Mutational analysis of a minibinder against a Bacillales sigma factor

The target was an ECF subfamily RNA polymerase sigma-24 subunit from Bacillales, one of a family of proteins that direct bacterial RNA polymerase to particular promoters.

Target sequence: MEIEQIIAEHGDYLLKVAYLYVKNEATAEDIVQDVFIAFYQKQQQFRQESSLRTYLVKMTVNRSHDYLRSWKSKRLSLFEKIIGRATTITPEKELLAKTTKQELVTALFTLSVPYREVLILYYFEEMTTVDIAKLVRCPEATIRTRLQRARKQLASIIGDDDWEVLRYESI

The starting design was a 64-residue minibinder with three helices.

Starting sequence: MRRDDDDDDDEEELIDALIYLILFLFFVESEEDIDEFLRRFKRRFRGTSNYERFYKIYVRFLYN

Co-folded model of the target and the binder:
Amino acid sequence: MEIEQIIAEHGDYLLKVAYLYVKNEATAEDIVQDVFIAFYQKQQQFRQESSLRTYLVKMTVNRSHDYLRSWKSKRLSLFEKIIGRATTITPEKELLAKTTKQELVTALFTLSVPYREVLILYYFEEMTTVDIAKLVRCPEATIRTRLQRARKQLASIIGDDDWEVLRYESI
Amino acid sequence: MRRDDDDDDDEEELIDALIYLILFLFFVESEEDIDEFLRRFKRRFRGTSNYERFYKIYVRFLYN
């Protein structure tokens, strides 16, 4: 109801949404702060067009995209010409001390941003492919393809042992 | 263009369950979040052949 209550109810969730884009806690905090400032300034424009959660998530996605464009522009001018597409695959080596929970979450972050976001928006935010297409500004057919590929990539990143746990209910 | 094979349908359900589990593990921090997740799980998988299997897996991750 009040802005402080809205921040308390939604702040942590939006931080996690932003973190999925930028993989940096401080940057995610800046994004969410910008979202709440913008929401406060435009509060009279929000009514029952969508749920408050959905409205705030859409603002967070948009702000995260803006940040990635700005951040990528500043860093990519050098690294893109040298490194190419070298996704950082230097995963933690001491996986023995980690649980299967950690391996599953790590697999999500191995996906590229376009693939991670469609999984989040479709499965967790329960948005339709039409709604996702409008939000990220690409054709619905592209969203459907990204979902299909994201599902496939995630399954392939999960090792045979982790996949077998779900498949054969070893526990 | 999918095969009309029972194994393929089970595999798609397993992938969906995997995605829900991963997102749950990332987003959920409180008992209220757990209750919301379980309601979403029941809505999504009720009536599927793997419902009881997925439920047991999820409860294990909730309490271990």

The site was largely helical. It combined a stretch of the target from Asp12 to Leu20 with a broad surface between Thr100 and Tyr168, where hydrophobic residues lay beside charged ones such as Lys101, Glu126 and Arg151. The binder laid its first helix along this site, with further contacts from the other two.

All structures and outcomes described here were computed, and none was measured in the laboratory. Each mutant was made from, and compared with, the current lead, which was initially the starting design.

Predicted binding after D16E+I19W deteriorated. In the binder's first helix, Glu16 kept the salt bridge that aspartate had made with target Arg151 but lost the hydrogen bond to Tyr123. Binder Trp19 retained the contacts of isoleucine and also reached target Leu108, Leu111 and Leu154. The extra packing may not have repaid the lost bond, or the large ring may have fitted poorly.

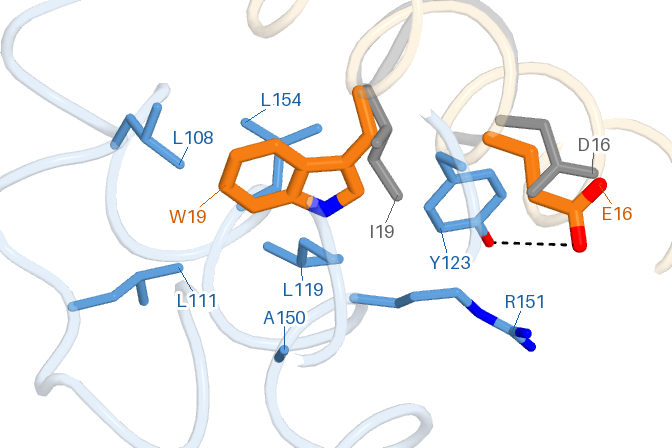
I19W and D16E near target Leu119, Tyr123 and Arg151, with old side chains in gray, new ones in orange and target residues in blue. Throughout, dashed lines are the polar contacts of just the one model drawn; the text follows the consensus of the predictions, so the two can differ.

The modelled consequence of L25P+R60G+N64H was weakened binding. Binder Leu25 had lain against target Lys101 and Leu104, whereas proline touched only Lys101. Binder positions 60 and 64 made little contact before or after. Proline and glycine both tend to destabilize helices, so the loss may have involved the binder's fold as well as its packing.

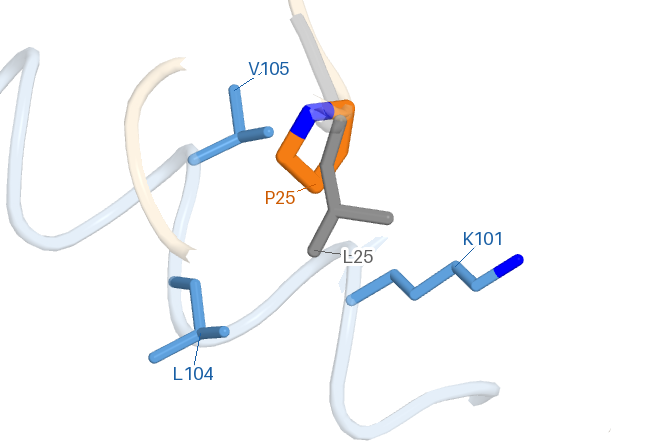
L25P beside target Lys101, Leu104 and Val105.

The I22W+F27I+E29Q change decreased the binder's predicted affinity. Binder Trp22 hydrogen-bonded to the backbone of target Leu104 but exchanged the Leu108 contact for Ala107. Ile27 of the binder no longer reached target Val17 and Leu20, as phenylalanine had, and its loop residue Gln29 could not keep glutamate's salt bridge to target Lys16. Any of these changes could have contributed.

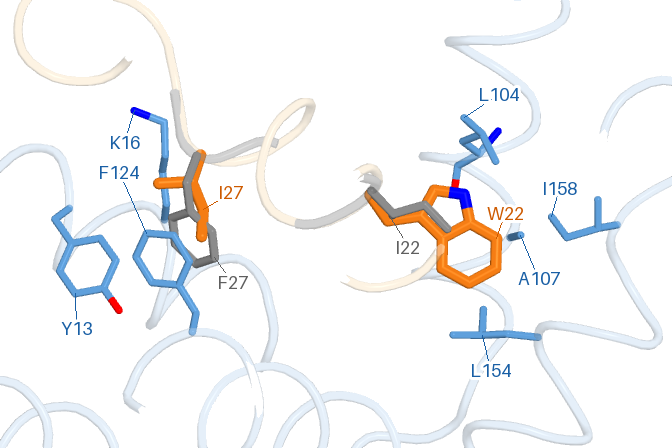
F27I and I22W among target Tyr13, Lys16, Leu104, Phe124 and Leu154.

Under E11Q+F27I, computed binding was essentially unaffected. Binder position 11 only grazed the target in either form. Binder Ile27 gave up target Lys16, Val17 and Leu20 but held Tyr13, Ile120 and Phe124. A smaller hydrophobic residue thus seemed tolerable here, which cast suspicion on the other two mutations in the preceding mutant. The lead was retained.

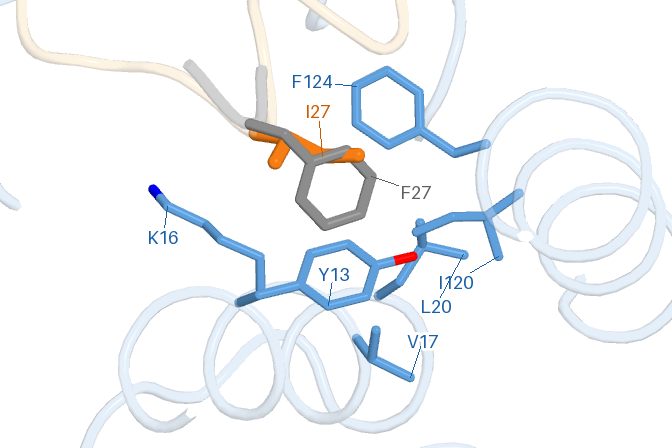
F27I with target Tyr13, Lys16, Val17, Leu20, Ile120 and Phe124.

F27N+R53I was predicted to be strongly affinity-reducing. The mutant could not be placed reliably on the target, so its contacts were unknown. Binder Phe27 had occupied a mostly hydrophobic pocket, and Arg53, in the third helix, had hydrogen-bonded to the backbone of target Leu166 and Arg167. A small polar amide would suit that pocket poorly, and an isoleucine side chain cannot form such bonds.

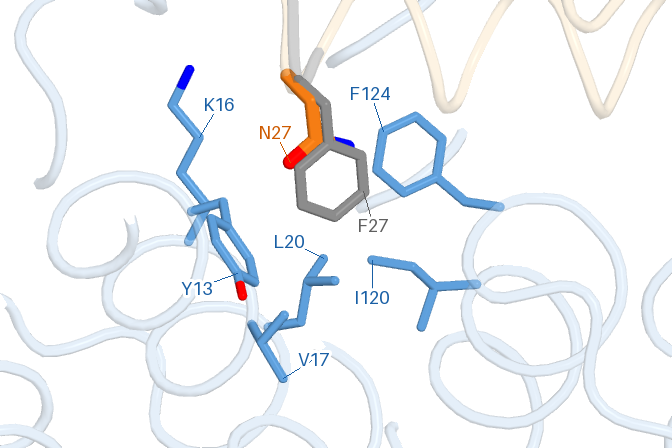
F27N in the region of target Tyr13, Val17, Ile120 and Phe124.

Modelled binding after Y20M+I22F+F27Y deteriorated sharply, again without a dependable binding geometry. In the lead, binder Tyr20 had touched target Tyr123, and binder Ile22 had nestled among target Leu104, Leu108 and Leu154. A rigid ring at position 22 may have crowded these leucines, and a hydroxyl at position 27 may have lacked a partner, but the effects could not be separated.

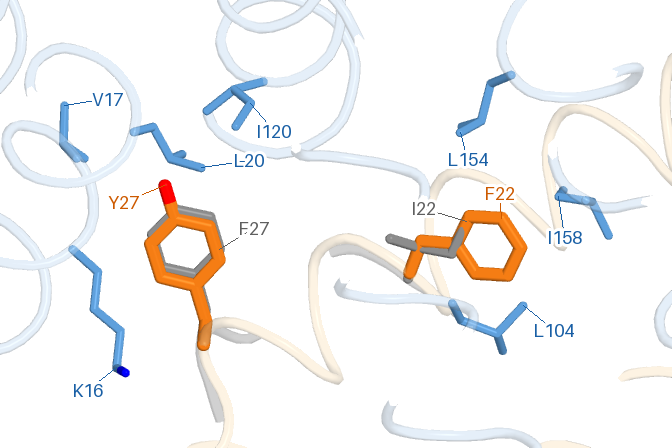
F27Y and I22F near target Val17, Leu20, Leu104, Ile120 and Leu154.

The expected consequence of I15V+R60M was preserved binding. Although shorter by one carbon, binder Val15 met target Arg151 and Trp163 just as isoleucine had. Neither arginine nor methionine at binder position 60 engaged the target consistently. These conservative or peripheral mutations were not carried forward.

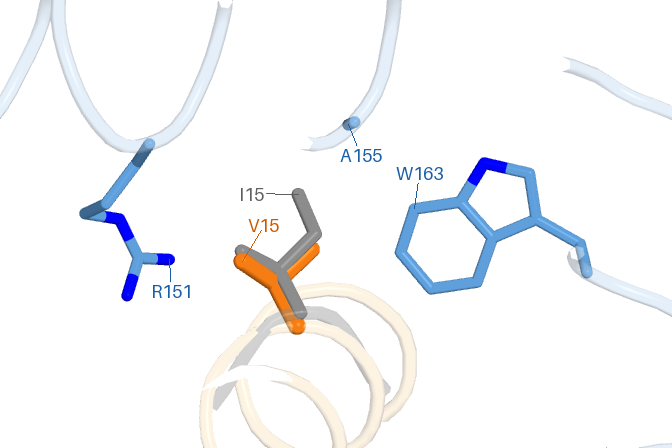
I15V beside target Arg151, Ala155 and Trp163.

The L25W+R40L+R53K change lowered predicted affinity. Binder Trp25, despite its size, lost contact with target Leu104. In the binder's second helix, Arg40 had hydrogen-bonded to the backbone of target Tyr123 and Phe124 and paired with Glu126, and leucine did none of this. Binder Lys53 gave up arginine's backbone bonds and rested against target Ser170. The loss of these polar anchors offered a plausible explanation.

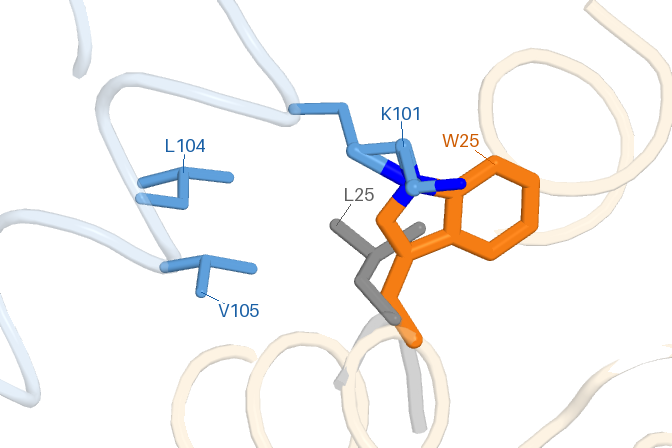
L25W alongside target Lys101, Leu104 and Val105.

Under I22V+N64E, modelled binding was about the same, and the lead stood. Binder Val22 stayed against target Leu104 and Leu108 but fell short of Leu154, while the binder's terminal residue still only brushed target Lys101. Position 22 therefore appeared to accept a smaller branched side chain, whereas both mutants with an aromatic ring there had fared worse.

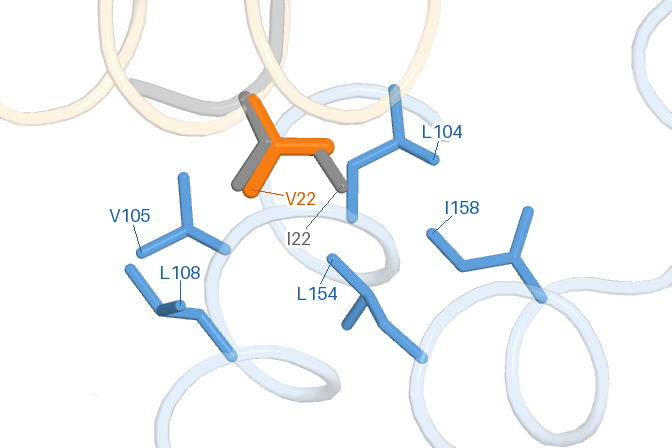
I22V among target Leu104, Leu108 and Leu154.

I19Q+F27I+R43T was computed to be severely affinity-reducing, and no trustworthy complex emerged. Binder Ile19 had been tucked against target Leu119, Tyr123 and Arg151, and binder Arg43 had formed a salt bridge with target Glu126. Because F27I had been tolerated earlier, the likelier causes were a polar glutamine in that largely hydrophobic setting, the loss of the bridge, or their combination with the reduced packing at position 27.

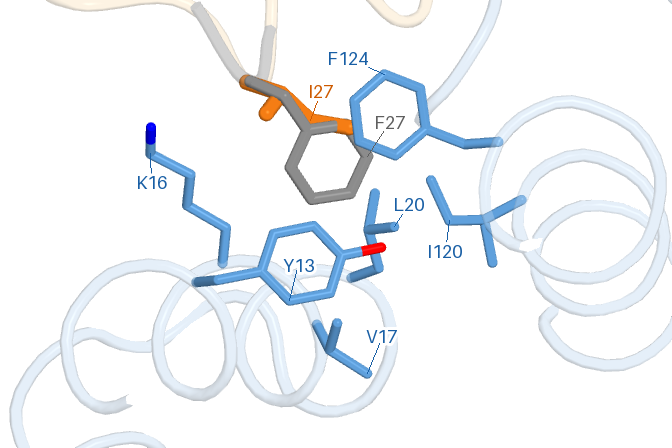
F27I near target Tyr13, Lys16, Ile120 and Phe124.

Predicted binding after D16S+L18Y+F61L declined. Binder Ser16 kept the hydrogen bond to target Tyr123 but, being neutral, lost the salt bridge to Arg151. Binder Tyr18 added target Leu104 and Ile158 to leucine's contacts with Trp163 and Leu166. In the third helix, binder Leu61 kept a backbone bond to target Lys101 without packing against it. Taken with D16E, this suggested that aspartate suited position 16 by serving both Tyr123 and Arg151, though neither mutation was tested alone.

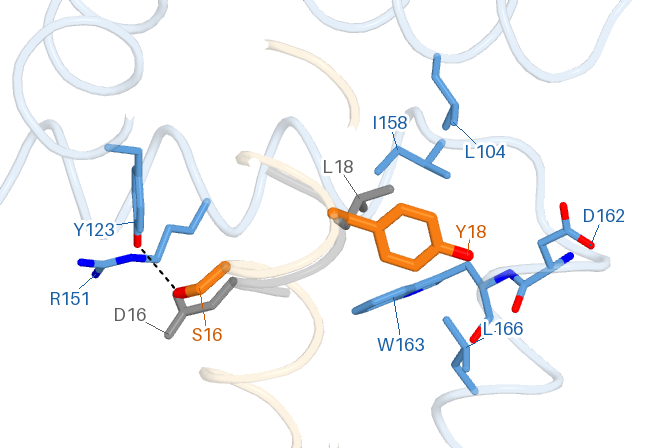
L18Y and D16S with target Tyr123, Arg151, Ile158, Trp163 and Leu166.

The computed consequence of L18W+R43K+R53Q was little change in binding, so the lead remained. Binder Trp18 spread onto target Leu104 and Asp162 while keeping Trp163 and Leu166. The binder's Lys43 lost the bridge to target Glu126, and its Gln53 retained a hydrogen bond to the backbone of target Leu166. Either these losses were minor or the added packing offset them. The result made I19Q the stronger suspect in the earlier mutant containing R43T.

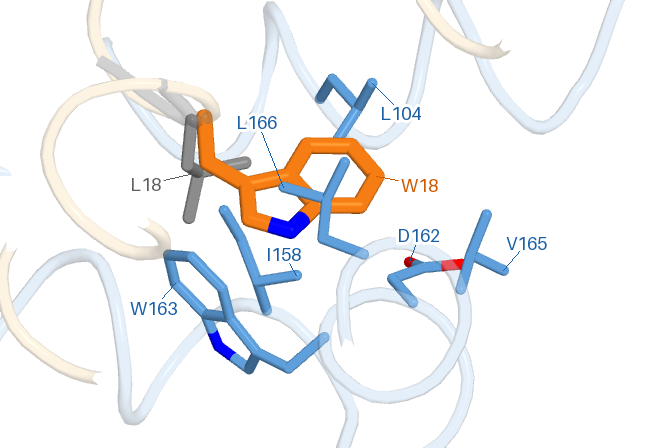
L18W beside target Leu104, Asp162, Trp163 and Leu166.

The M1L+F26Y change increased predicted affinity, and this mutant became the current lead. Binder position 1 had no lasting target contact in either form. Near the end of the first helix, binder Tyr26 lost phenylalanine's contact with target Tyr19 but still packed against Lys16, Leu20 and Phe109. It also kept the hydrogen bond from its own backbone to Lys16 and added one to that residue's backbone. The new hydroxyl probably explained the gain by fastening a ring that was already well seated.

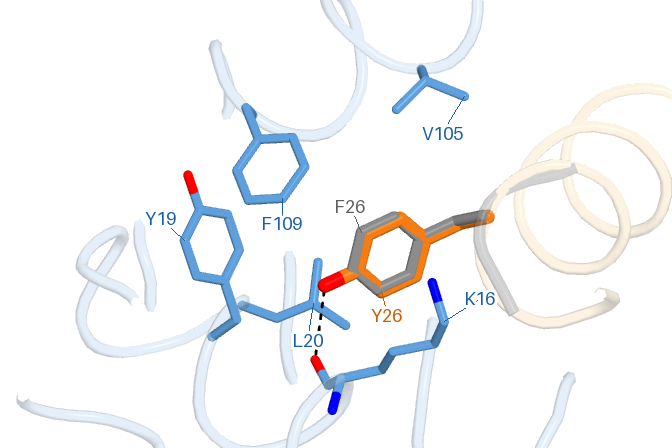
F26Y with target Lys16, Tyr19, Leu20 and Phe109.

Under E12I+I19P+K56E, expected binding was worse. Binder Ile12 lost glutamate's salt bridge to target Arg151, and binder Pro19 also lost contact with that arginine, although it touched Leu119, Tyr123 and Leu154. Binder position 56 had scarcely met the target. Several neighboring contacts shifted, as might happen if proline distorted the middle of the main binding helix.

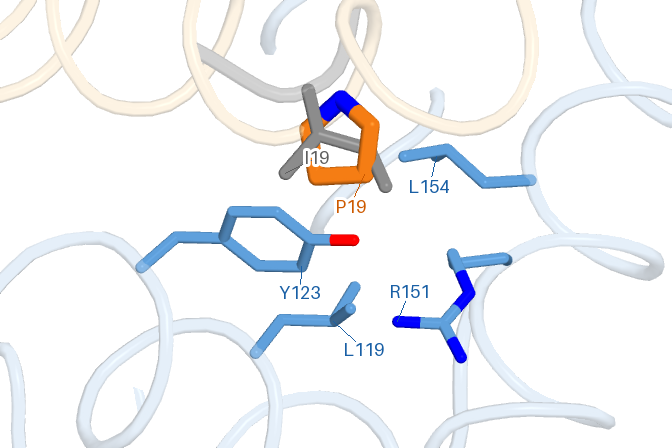
I19P among target Leu119, Tyr123, Arg151 and Leu154.

Y26I+E36W+R53W was modelled as affinity-reducing. Binder Ile26 touched only target Val105, giving up tyrosine's packing and its hydrogen bonds with Lys16. The binder's Trp36 gained contact with target Phe124, while its Trp53 lay on target Leu166 and Arg167 without arginine's bonds to their backbone. The added aromatic surface apparently did not replace these specific interactions.

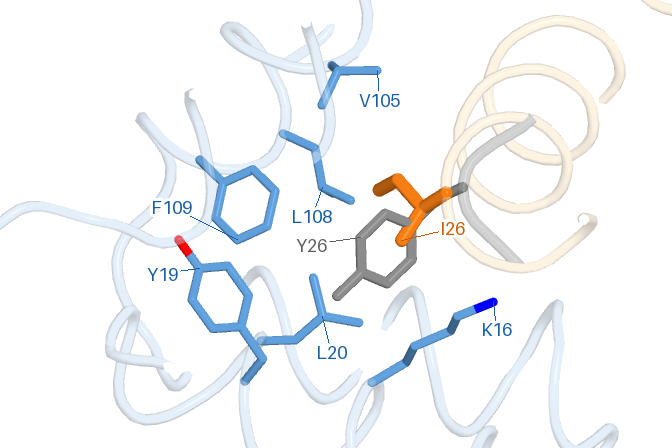
Y26I near target Lys16, Leu20, Val105 and Phe109.

Computed binding after I15V+Y26F deteriorated. Binder Val15 again preserved the contacts of isoleucine. Binder Phe26 packed broadly, including against target Tyr19 and Val105, but lacked the hydrogen bond to the backbone of Lys16. A salt bridge between binder Glu11 and target Arg167 also disappeared. Since I15V had seemed harmless before, this reversion supported the value of the tyrosine hydroxyl.

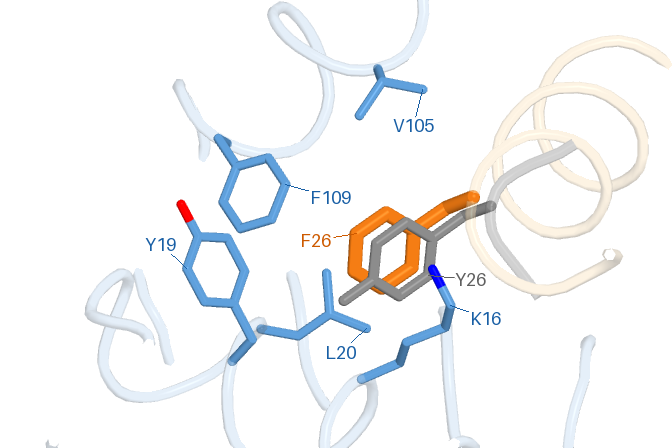
Y26F beside target Lys16, Tyr19, Leu20, Val105 and Phe109.

The predicted consequence of L25V+E36D+F54A was weaker binding. Binder Val25 touched target Lys101, as leucine did in the current lead, and binder positions 36 and 54 stayed clear of the target, so the contacts did not explain the result. Valine and aspartate favor helices less than the residues they replaced, and removing a phenylalanine may have loosened the binder's core.

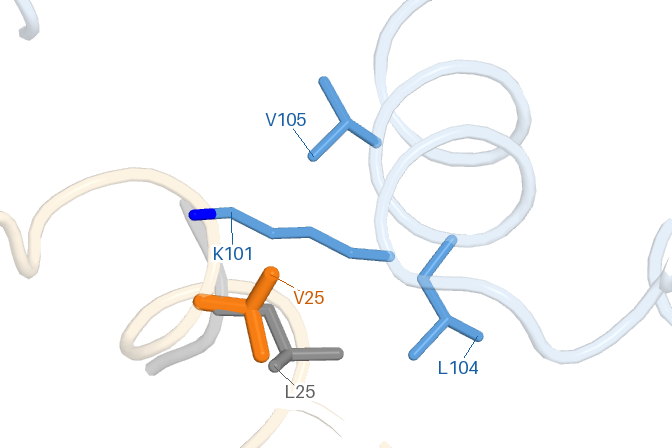
L25V next to target Lys101, Leu104 and Val105.

The F27E+R60H change reduced modelled affinity. Of the pocket that phenylalanine had filled, binder Glu27 touched only target Phe124. Binder His60 lost a hydrogen bond to target Ser170 that arginine made in the current lead. Burying a carboxylate is costly, so the poorly filled pocket was the more likely cause.

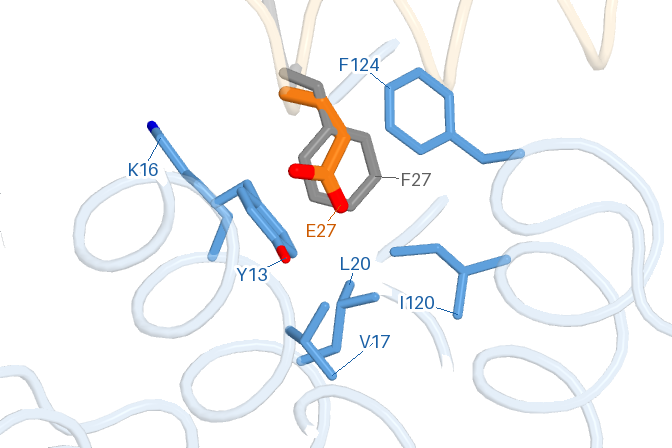
F27E with target Tyr13, Val17, Leu20, Ile120 and Phe124.

Under Y20L+E29R+F61I, predicted binding was better, and the mutant became the current lead. Binder position 20 only skimmed target Tyr123 before and after. The charge reversal at binder position 29 exchanged a salt bridge with target Lys16 for one with Asp12, an acid that had lain unfavorably close to the glutamate in the starting design. Binder Ile61 lost packing against target Thr100 and Leu104 but gained a backbone hydrogen bond to Lys101, as did binder Asn64. Binder Phe24 also came against target Phe124. No single mutation could be credited.

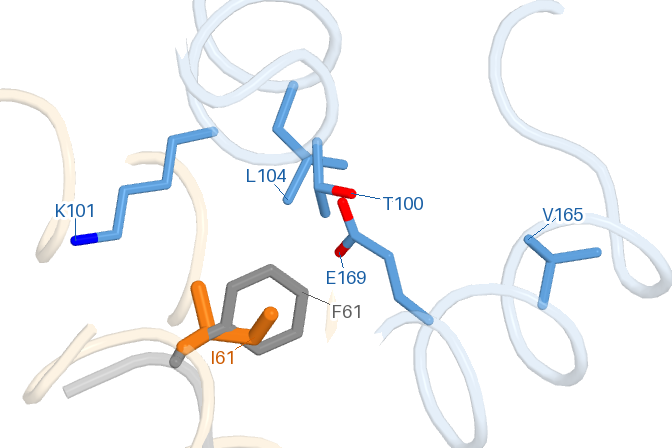
F61I near target Thr100, Lys101 and Leu104.

This last mutant was the best design overall. It carried M1L+Y20L+F26Y+E29R+F61I, had a confidently modelled interface, and was predicted to bind far better than the starting design.

Final sequence: LRRDDDDDDDEEELIDALILLILFLYFVRSEEDIDEFLRRFKRRFRGTSNYERFYKIYVRILYN

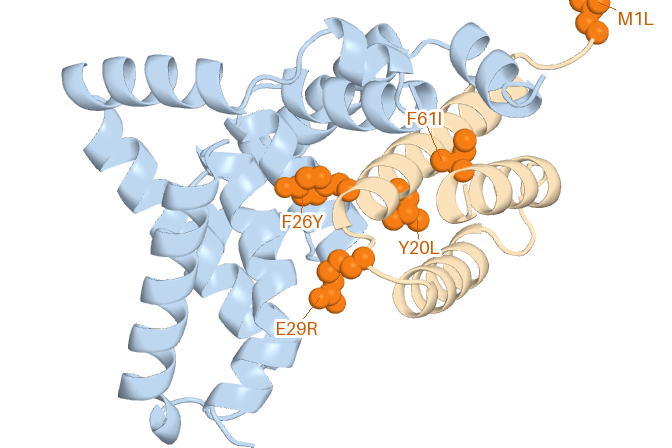
The final complex, with the target in pale blue, the binder in pale orange and side chains that differ from the start as orange spheres.

For this target, the predictions favored an unbroken first helix presenting a hydrophobic face. On the binder, Ile19, Ile22 and Leu23 covered the surface formed by target Leu104, Leu108, Leu119, Ile120 and Leu154, and Leu25 lay beside target Lys101. Binder position 27 suited phenylalanine, or at least a nonpolar residue such as isoleucine. The best-supported refinement was tyrosine at binder position 26, which combined packing with a hydrogen bond to the backbone of target Lys16.

Around this face, the predictions favored acidic binder residues at positions 12 and 16, particularly aspartate at 16, opposite target Arg151. They also favored binder Arg40 by the backbone of target Tyr123 and Phe124 and, less certainly, Arg29 opposite target Asp12. Binder positions 15 and 18 allowed some variation in hydrophobic size. Proline in the first helix, polar residues at positions 19 or 27, and large rings at 19, 22 or 25 appeared only in mutants predicted to bind less well and were best avoided, although each was tested alongside other mutations.